# Designing a minibinder against a glycerol-3-phosphate responsive antiterminator

The target is the glycerol-3-phosphate responsive antiterminator from Clostridia, and the binder is a 65-residue minibinder. Every structure and every binding effect described here was predicted by computation; nothing was measured.

The site poses a mixed chemical problem. Its middle is greasy, with target residues F112, L113, L114, P138, L141 and M161, but charge is scattered around it: D65, D115 and E143 are acidic, while R20, R93, R110 and R164 are basic. A binder has to cover the greasy surface and still answer the charges.

Target sequence: MSLKSILNRLEDFPVIAASREKEALARAGEADAGIVFALGGDVLELAGQVRRLQEAGKKVFVHIDLVDGVSRNPAGVRLIARHIRPDGLITTRSPLIRVAAEEGMRTILRMFLLDSASLGSGIKMVRECRPDMVEVMPGLLPEAIAQFKAAIPQPIIAGGMIVRKDHIYAALSAGALAVSTSCEALWRE

Starting binder sequence: MIKITEEDFIEVMKKYFKEKGIGEAIANMDDEEFEKFVRKFMEEYGIEDFDELKKFLKRVREYLK

Folding the sequences together gives this model.
């Protein structure tokens, strides 16, 4: 799957529809967001959910760390890549980024920032594992977004706390390419 | 350039929990409930240091009270 195609979609509509609920994921297939984050679910149902979203024209990322029934290791990554076949993988576990890339998936490293030390460590981790994109959380800390933007070449997704349009504008102004949100009202223009 | 402080991270998380509607629940947890919450949070966001996360969330909890 082409990274350029994903980036073009985010330039067109910079909101990612994110959910762990299967009914919300189905509704994401009809929303304006071109990218969907599947943030969990039962491994036995996930392939069908991903396929239906892809048939609706969406690019789908699966968060392996949150899927029930899948080990968080290289074998689990291969299972997702070969049997679920999402467009990409989200993980907080940096060693899995390389495995996912070798399986032909696009990659997002997701990070949660607790303090200035974790921000610095996060930048270092991105430089070492070289994901296609990064998701930084919480999403409403514009100076942290700006520091990542200045420090790494990867596109930045701001996640968490995005529930209003002004939150989106603040994240984009700070340098994020896009935001991810479970707030379904934001999935449409 | 304005530096990000520890209090900035705490304030953001306080607002996050309030907007999620769980701020009062977190403020009123006993110690056992709070440790379970910390572990669920740790697993959801892939944070490895339980003691560091617990210290951080304890500070957030104090601001919710």
């Amino acid at each position: 799957m082409s990274l350029k195609s994903i980036l073009n979609r985010l330039e067109d509509f910079p909101v990612i529809a994110a959910s762990r609920e299967k009914e919300a994921l189905a509704r994401a297939g009809e929303a304006d967001a071109g990218i969907v984050f599947a943030l969990g679910g039962d491994v036995l149902e996930l392939a069908g959910q991903v396929r239906r979203l892809q048939e609706a024209g969406k690019k789908v990322f699966v968060h392996i760390d949150l899927v029930d029934g899948v080990s968080r290791n290289p074998a689990g990554v291969r299972l997702i890549a070969r049997h679920i076949r999402p467009d990409g993988l989200i993980t907080t576990r940096s060693p899995l980024i390389r495995v996912a890339a070798e399986e032909g998936m696009r990659t997002i490293l997701r990070m949660f920032l607790l303090d200035s030390a974790s921000l610095g460590s996060g930048i270092k981790m991105v430089r070492e594992c070289r994901p296609d994109m990064v998701e930084v959380m919480p999403g409403l800390l514009p100076e942290a977004i700006a520091q990542f933007k200045a420090a790494i070449p990867q596109p930045i997704i701001a996640g968490g706390m995005i529930v209003r349009k002004d939150h989106i504008y603040a994240a984009l102004s700070a340098g994020a390419l896009a935001v991810s949100t479970s707030c379904e009202a934001l999935w449409r223009e | 350039m304005i530096k990000i402080t520890e209090e900035d991270f705490i304030e953001v998380m306080k607002k996050y929990f309030k907007e999620k509607g769980i701020g009062e629940a977190i403020a009123n947890m006993d110690d056992e409930e709070f440790e379970k919450f910390v572990r669920k949070f740790m697993e959801e966001y892939g944070i490895e240091d339980f003691d560091e996360l617990k210290k951080f969330l304890k500070r957030v909890r104090e601001y919710l009270k």

In the starting model, binder helix 1 supplied F9, V12, M13 and Y16 to the greasy surface, with E19 paired to target R164. Helix 3 added F41 and Y45, the next loop added I47, and helix 4 added L53 and F56. Two binder acids, E6 and E52, sat near the target's acidic D115.

## Round 1: I26V

The I26V variant's binding to the target was predicted to parallel that of the template, here the starting design, which was kept. I26 sits on helix 2 and had no steady contact with the target; neither did V26. Trimming a greasy side chain slightly, away from the interface, probably had little to act on. Elsewhere, binder E48 came near target D65, a pairing of like charges.

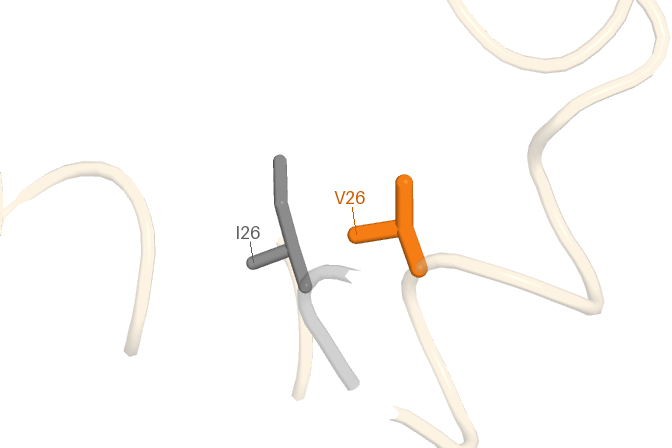
Close-up of I26V, with the old side chain in gray and the new one in orange; no target residue is close enough to be drawn. In every panel, a dashed line is a polar contact in that particular model; the text counts only contacts that most of the models share.

## Round 2: F41L

F41L rendered the binder less potent at binding the target, by prediction, and the template stayed as it was. On helix 3, F41 had rested against target F112. The model with L41 was too uncertain for its contacts to be read. Leucine is greasy but has no aromatic ring, so a likely reason is the loss of the ring-to-ring contact with F112.

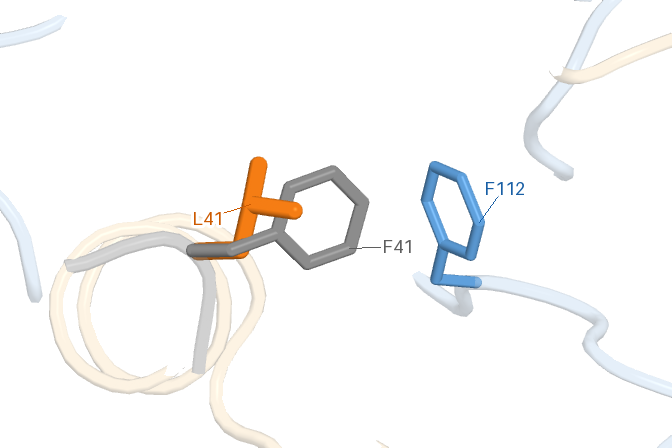
Close-up of F41L, with the variant laid onto the earlier design's pose and target residue F112 drawn.

## Round 3: E6R

Once E6R was introduced, the binder became neither a tighter nor a weaker one in the predictions, so the template did not change. E6, on helix 1, had lain against D115 despite their matching negative charges. R6 kept that contact and added a salt bridge. The backbone of binder E44 also gained a hydrogen bond to target R110, and E52 no longer sat close to D115. These contacts look like improvements, and they do not explain why the prediction stayed level.

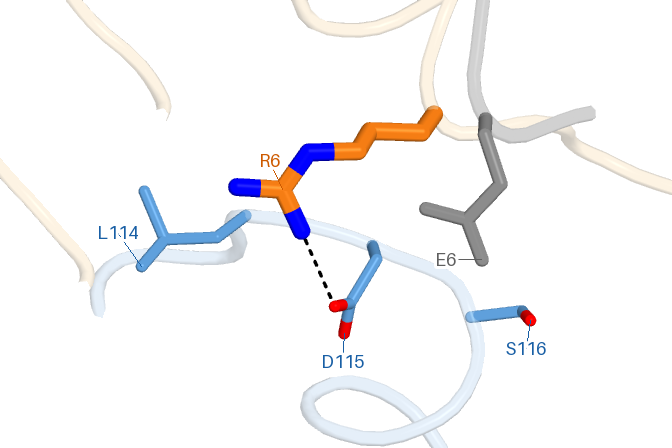
Close-up of E6R, with target residues L114, D115 and S116 drawn.

## Round 4: E6R/F9I

The E6R/F9I variant's binding to the target was predicted to outperform the template's, and this double mutant became the new template. R6 again paired with D115 and now also touched L114. One helical turn along, F9 had covered L113, L114, D115 and L141; I9 covered L114, P138 and L141. Binder Y16 and E19 both reached target V163, and the backbones of binder I4 and target S116 shared a hydrogen bond. Since E6R alone had made no difference, the gain came with F9I, though it may depend on R6 being present. The smaller isoleucine perhaps let the helix settle better on the greasy surface.

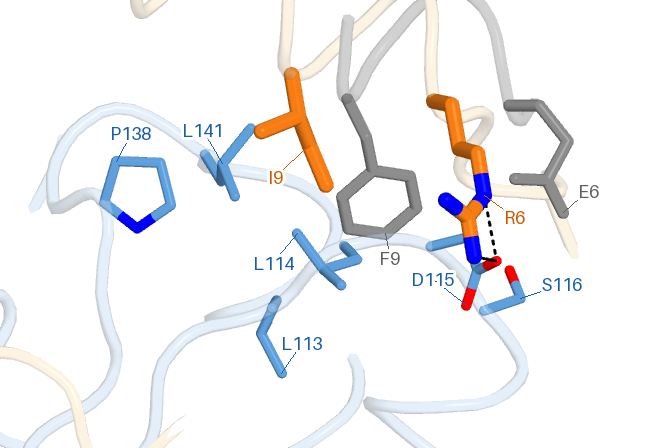
Close-up of E6R/F9I, with target residues L113, L114, D115, S116, P138 and L141 drawn.

## Round 5: Y16K

Y16K rendered the binder far less potent at binding the target, according to the model, and the template was retained. Y16, further along helix 1, had packed against target M161 and V163. With K16, no reliable complex emerged. Lysine puts a positive charge where an aromatic ring had met two greasy side chains, a poor exchange that probably accounts for much of the loss.

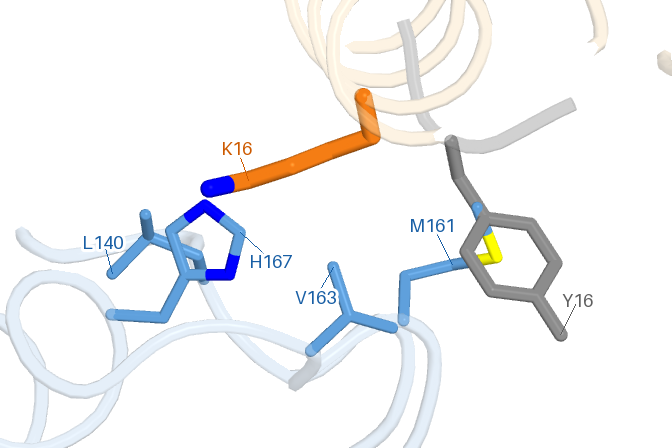
Close-up of Y16K, with target residues L140, M161, V163 and H167 drawn.

## Round 6: M13L

Once M13L was introduced, the binder was expected to be neither tighter nor weaker, and the template carried on unaltered. M13 lies on helix 1 between positions 9 and 16, where it touched F112 and M161. L13 touched the same two residues, and neighboring I9 gained contact with F112. One flexible greasy side chain had replaced another of similar size, which fits the level result.

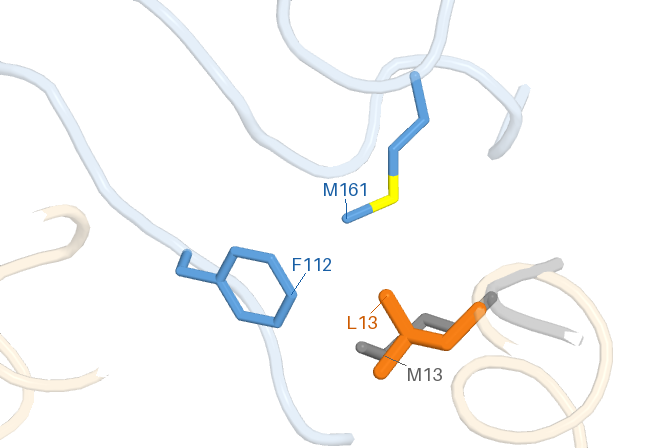
Close-up of M13L, with target residues F112 and M161 drawn.

## Round 7: I9Y

The I9Y variant's binding to the target was predicted to underperform the template's, so I9 remained. In the template, I9 lay against L114, P138 and L141. The model gave no trustworthy placement for Y9. Tyrosine is much bulkier than isoleucine and carries a polar hydroxyl, and either feature could sit badly among these greasy residues.

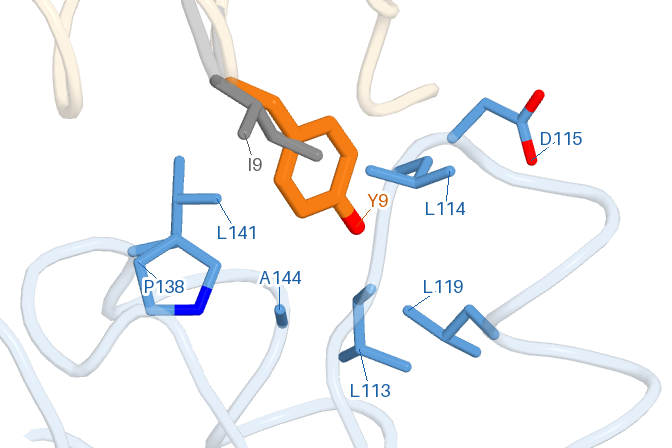
Close-up of I9Y, with target residues L113, L114, D115, L119, P138, L141 and A144 drawn.

## Round 8: Y16W/F56Q

Y16W/F56Q rendered the binder less potent at binding the target, again by prediction, and the template held. Y16 had packed on M161 and V163, while F56, on helix 4, had covered L114. Neither new side chain could be placed dependably. Glutamine is polar and a weak substitute for phenylalanine against a leucine; tryptophan is larger than tyrosine. Either mutation could be responsible, and this pair cannot separate them.

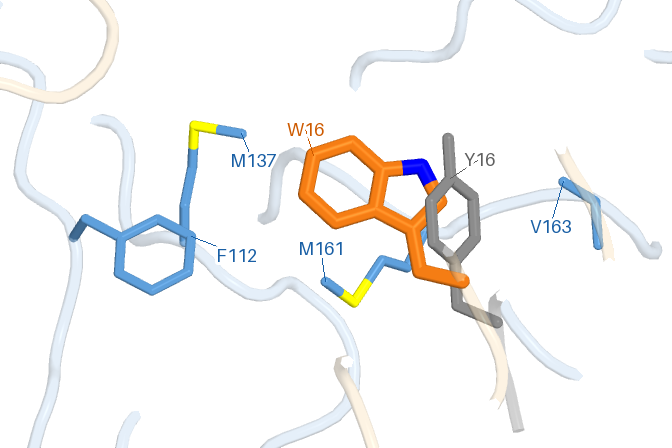
Close-up of Y16W, from the Y16W/F56Q variant, with target residues F112, M137, M161 and V163 drawn.

## Round 9: G46V/E52K

Once G46V/E52K was introduced, the binder became a far tighter one in the predictions, and the pair was carried forward as the new template. G46, in the loop after helix 3, had only grazed T92; V46 packed on D65, L66 and T92. E52, on helix 4, had made slight contact with L114; K52 packed on it and formed a salt bridge with D115. Binder I4 lost its hydrogen bonds with S116 but reached L119, and M1 let go of Q147. Added greasy surface and a favorable charge pairing plausibly both helped, but their shares are unknown.

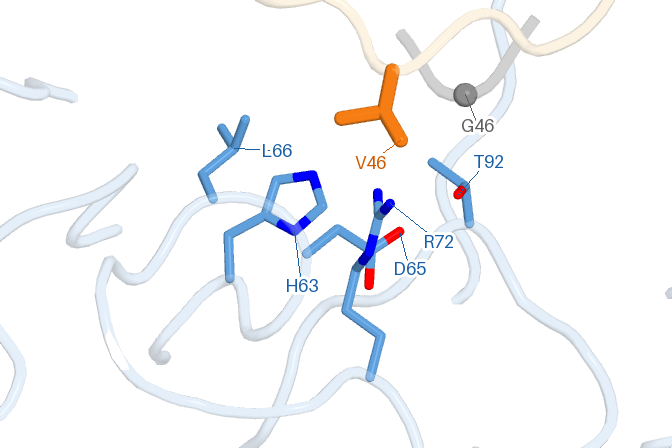
Close-up of G46V, from the G46V/E52K variant, with target residues H63, D65, L66, R72 and T92 drawn.

## Round 10: I9L/E48Q

The I9L/E48Q variant's binding to the target was predicted to fall far short of the template's, which therefore stood. I9 had touched L113, L114, D115, P138 and L141; L9 kept only L114, P138 and L141. In the loop before helix 4, E48 had formed a salt bridge with target R93, and uncharged Q48 made no steady contact. The whole pose also shifted, and the backbone of binder I2 lost its hydrogen bond to Q147. Losing the charge pair may have contributed, but the two mutations remain entangled.

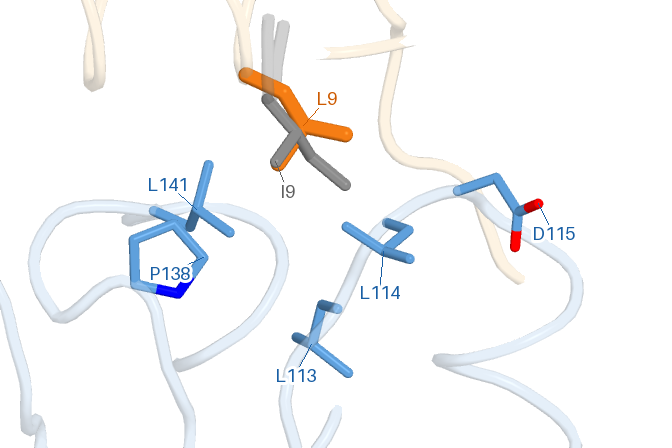
Close-up of I9L, from the I9L/E48Q variant, with target residues L113, L114, D115, P138 and L141 drawn.

## Round 11: Y45L/F56M

Y45L/F56M rendered the binder less potent at binding the target, as modelled, and the template was not replaced. Y45, on helix 3, had spanned F112, M137 and M161, whereas L45 kept only F112. M56 still covered L114, as F56 had. Binder I4 gained contacts with L113, D115 and S116, while helix 1 lost several. The smaller reach of leucine at position 45 is the likelier cause, though the pairing leaves room for doubt.

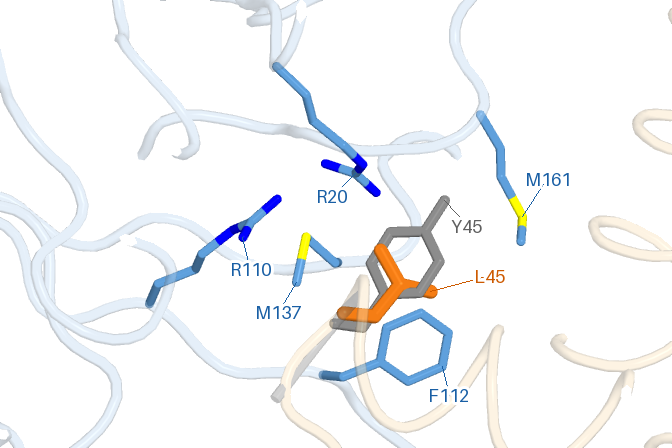
Close-up of Y45L, from the Y45L/F56M variant, with target residues R20, R110, F112, M137 and M161 drawn.

## Round 12: K52R

Once K52R was introduced, the binder was predicted to be neither tighter nor weaker, and K52 was kept. R52 preserved both the packing on L114 and the salt bridge with D115, and added a hydrogen bond to S118. Both side chains are long and positively charged, which probably matters more here than the extra bond.

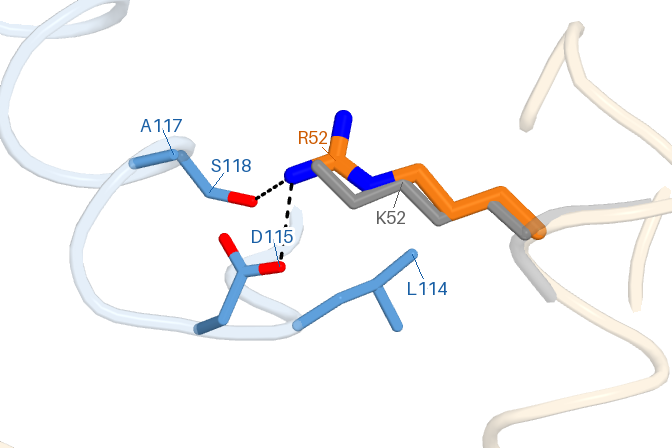
Close-up of K52R, with target residues L114, D115, A117 and S118 drawn.

## Round 13: Y45F/I47L

The Y45F/I47L variant's binding to the target was predicted to be far below the template's, so neither mutation was adopted. F45 held on to all three of Y45's partners: F112, M137 and M161. In the loop, I47 had packed on F112, but L47 only brushed it. Binder M13 also lost P138, while M1 regained Q147. The weakened contact at position 47 is one possible cause; loss of the tyrosine hydroxyl cannot be excluded.

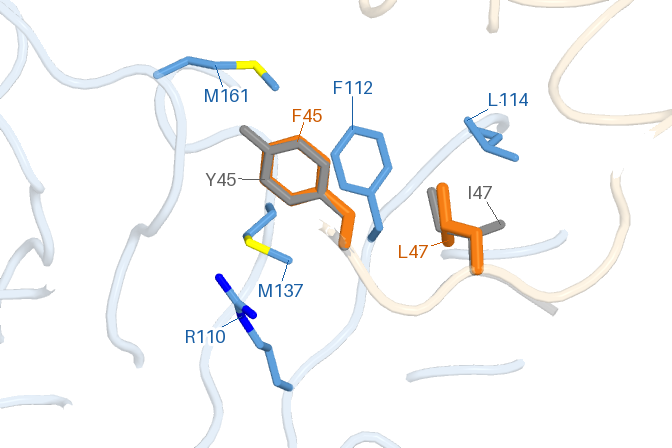
Close-up of Y45F/I47L, with target residues R110, F112, L114, M137 and M161 drawn.

## Round 14: E43K/E44S

E43K/E44S rendered the binder neither more nor less potent at binding the target, by prediction, and the template went on unchanged. Both residues sit on helix 3. E43 had made only marginal contact with L66, and so did K43. E44 had paired with target R20; S44 lost that salt bridge, keeping faint contact with R20, L66 and R110. The charge pair apparently added little, unless K43 compensated for its loss.

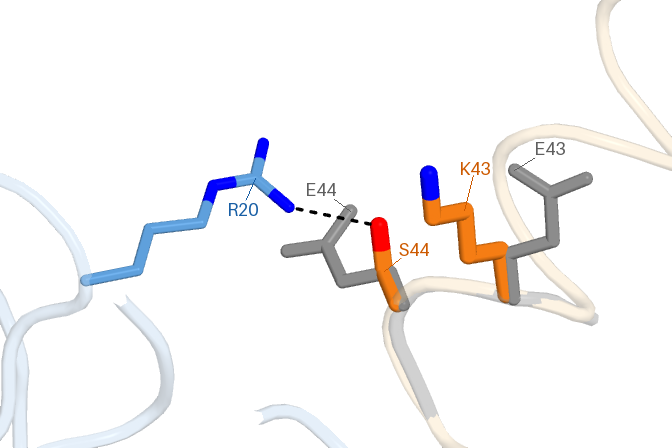
Close-up of E43K/E44S, with target residue R20 drawn.

## Round 15: E43S

Once E43S was introduced, the binder became neither a tighter nor a weaker one in the model, and E43 stayed in the template. S43 skirted L66 just as E43 had, and the backbone of binder I2 lost its hydrogen bond to Q147. A side chain with so little contact probably has little influence, whatever its charge.

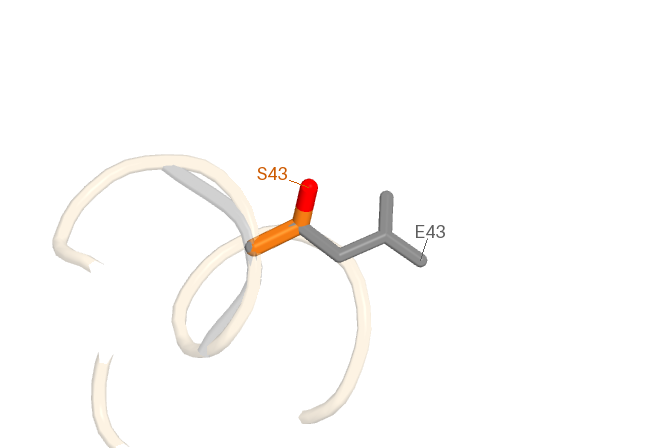
Close-up of E43S; no target residue is close enough to be drawn.

## Round 16: I47W

The I47W variant's binding to the target was predicted to underperform the template's by a wide margin, and I47 was retained. I47 had packed on F112 from its loop. With W47, the complex could not be modelled with confidence. Tryptophan is greasy and aromatic but far larger than isoleucine, so lack of room is a reasonable suspicion.

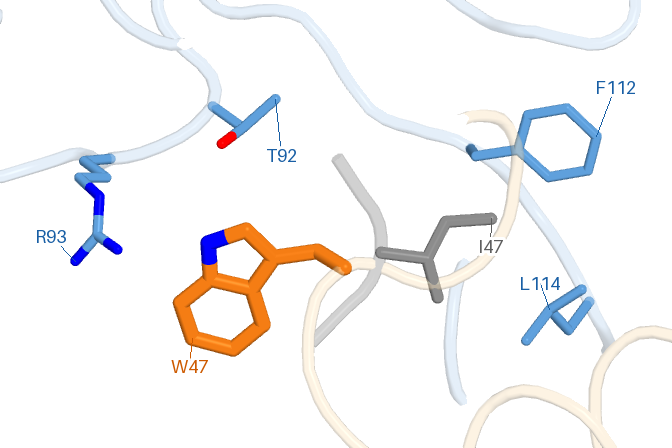
Close-up of I47W, with the variant laid onto the earlier design's pose and target residues T92, R93, F112 and L114 drawn.

## Round 17: M13I

M13I rendered the binder more potent at binding the target, according to the predictions, and it became the new template. M13 had touched F112, P138 and M161; I13 kept F112 and M161 but gave up P138. Binder M1 regained contact with Q147. Isoleucine is stiffer than methionine and may lose less freedom on binding, but the contacts do not show why it helped when leucine, tried on an earlier template, had not.

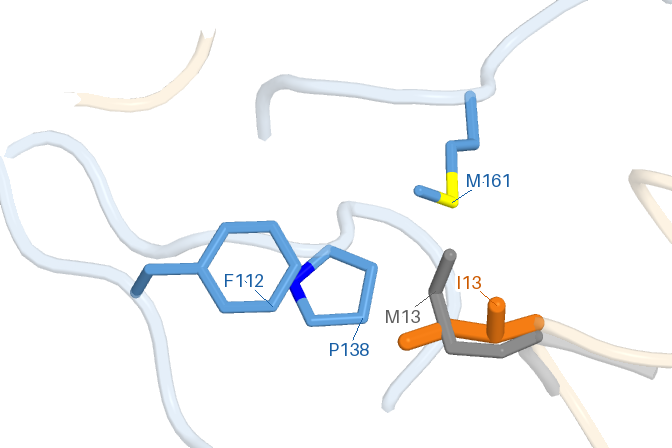
Close-up of M13I, with target residues F112, P138 and M161 drawn.

## Round 18: I2G/V12A

Once I2G/V12A was introduced, the binder was expected to be neither tighter nor weaker, and the template was left alone. G2 kept the hydrogen bond to Q147, as it could, because the backbone makes it. V12, on helix 1, had packed on P138, L140 and L141; the smaller A12 only grazed the two leucines. M1 lost Q147 and Y16 lost V163. Why these losses cost nothing overall is not clear from the contacts.

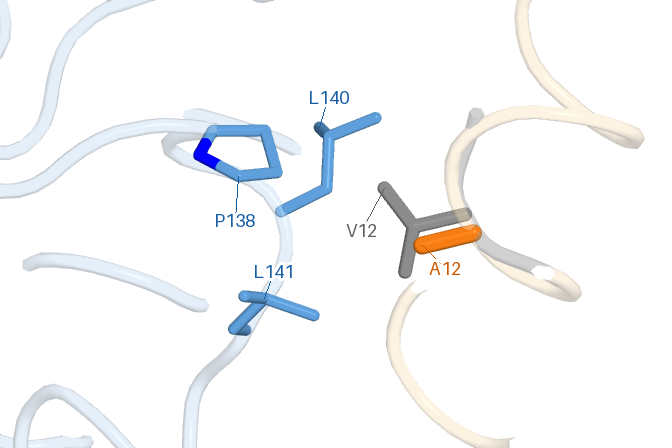
Close-up of V12A, from the I2G/V12A variant, with target residues P138, L140 and L141 drawn.

## The final design

The best design overall was the template from round 17, which carries E6R, F9I, G46V, E52K and M13I. It was predicted to bind far better than the starting design.

Final binder sequence: MIKITREDIIEVIKKYFKEKGIGEAIANMDDEEFEKFVRKFMEEYVIEDFDKLKKFLKRVREYLK

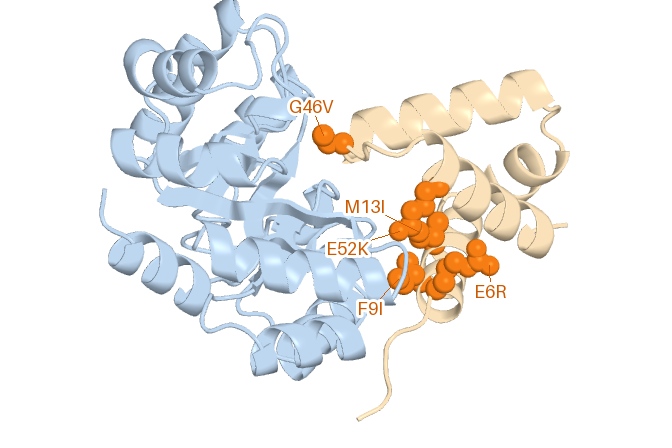
The whole final complex, with the target in pale blue, the binder in pale orange, and the side chains that differ from the start as orange spheres.

## What this target wants from a binder

The predictions favor a helix 1 that presents compact greasy side chains to the target's central surface. Isoleucine suited position 9, where tyrosine did worse; leucine also did, but only alongside E48Q. At position 13, isoleucine was favored, while leucine merely matched methionine. Position 16 favors tyrosine over lysine, and probably over tryptophan, which was tested only with F56Q.

Target F112 calls for a close greasy cluster. Phenylalanine was favored over leucine at position 41, and isoleucine over tryptophan at position 47. Tyrosine at 45 and phenylalanine at 56 are best kept, though their replacements were tested only in pairs.

Near D115, positive charge is the sensible choice. Lysine and arginine performed alike at position 52, and arginine at position 6 was harmless alone and part of an improved pair. Valine at 46 adds greasy contact beside T92, but its benefit was never separated from that of K52.

Positions 26 and 43 tolerated change, as did 2, 12 and 44 within the pairs tested. The main things to avoid are charge against M161 and V163, oversized side chains at 9 and 47, and the assumption that each added contact brings tighter predicted binding.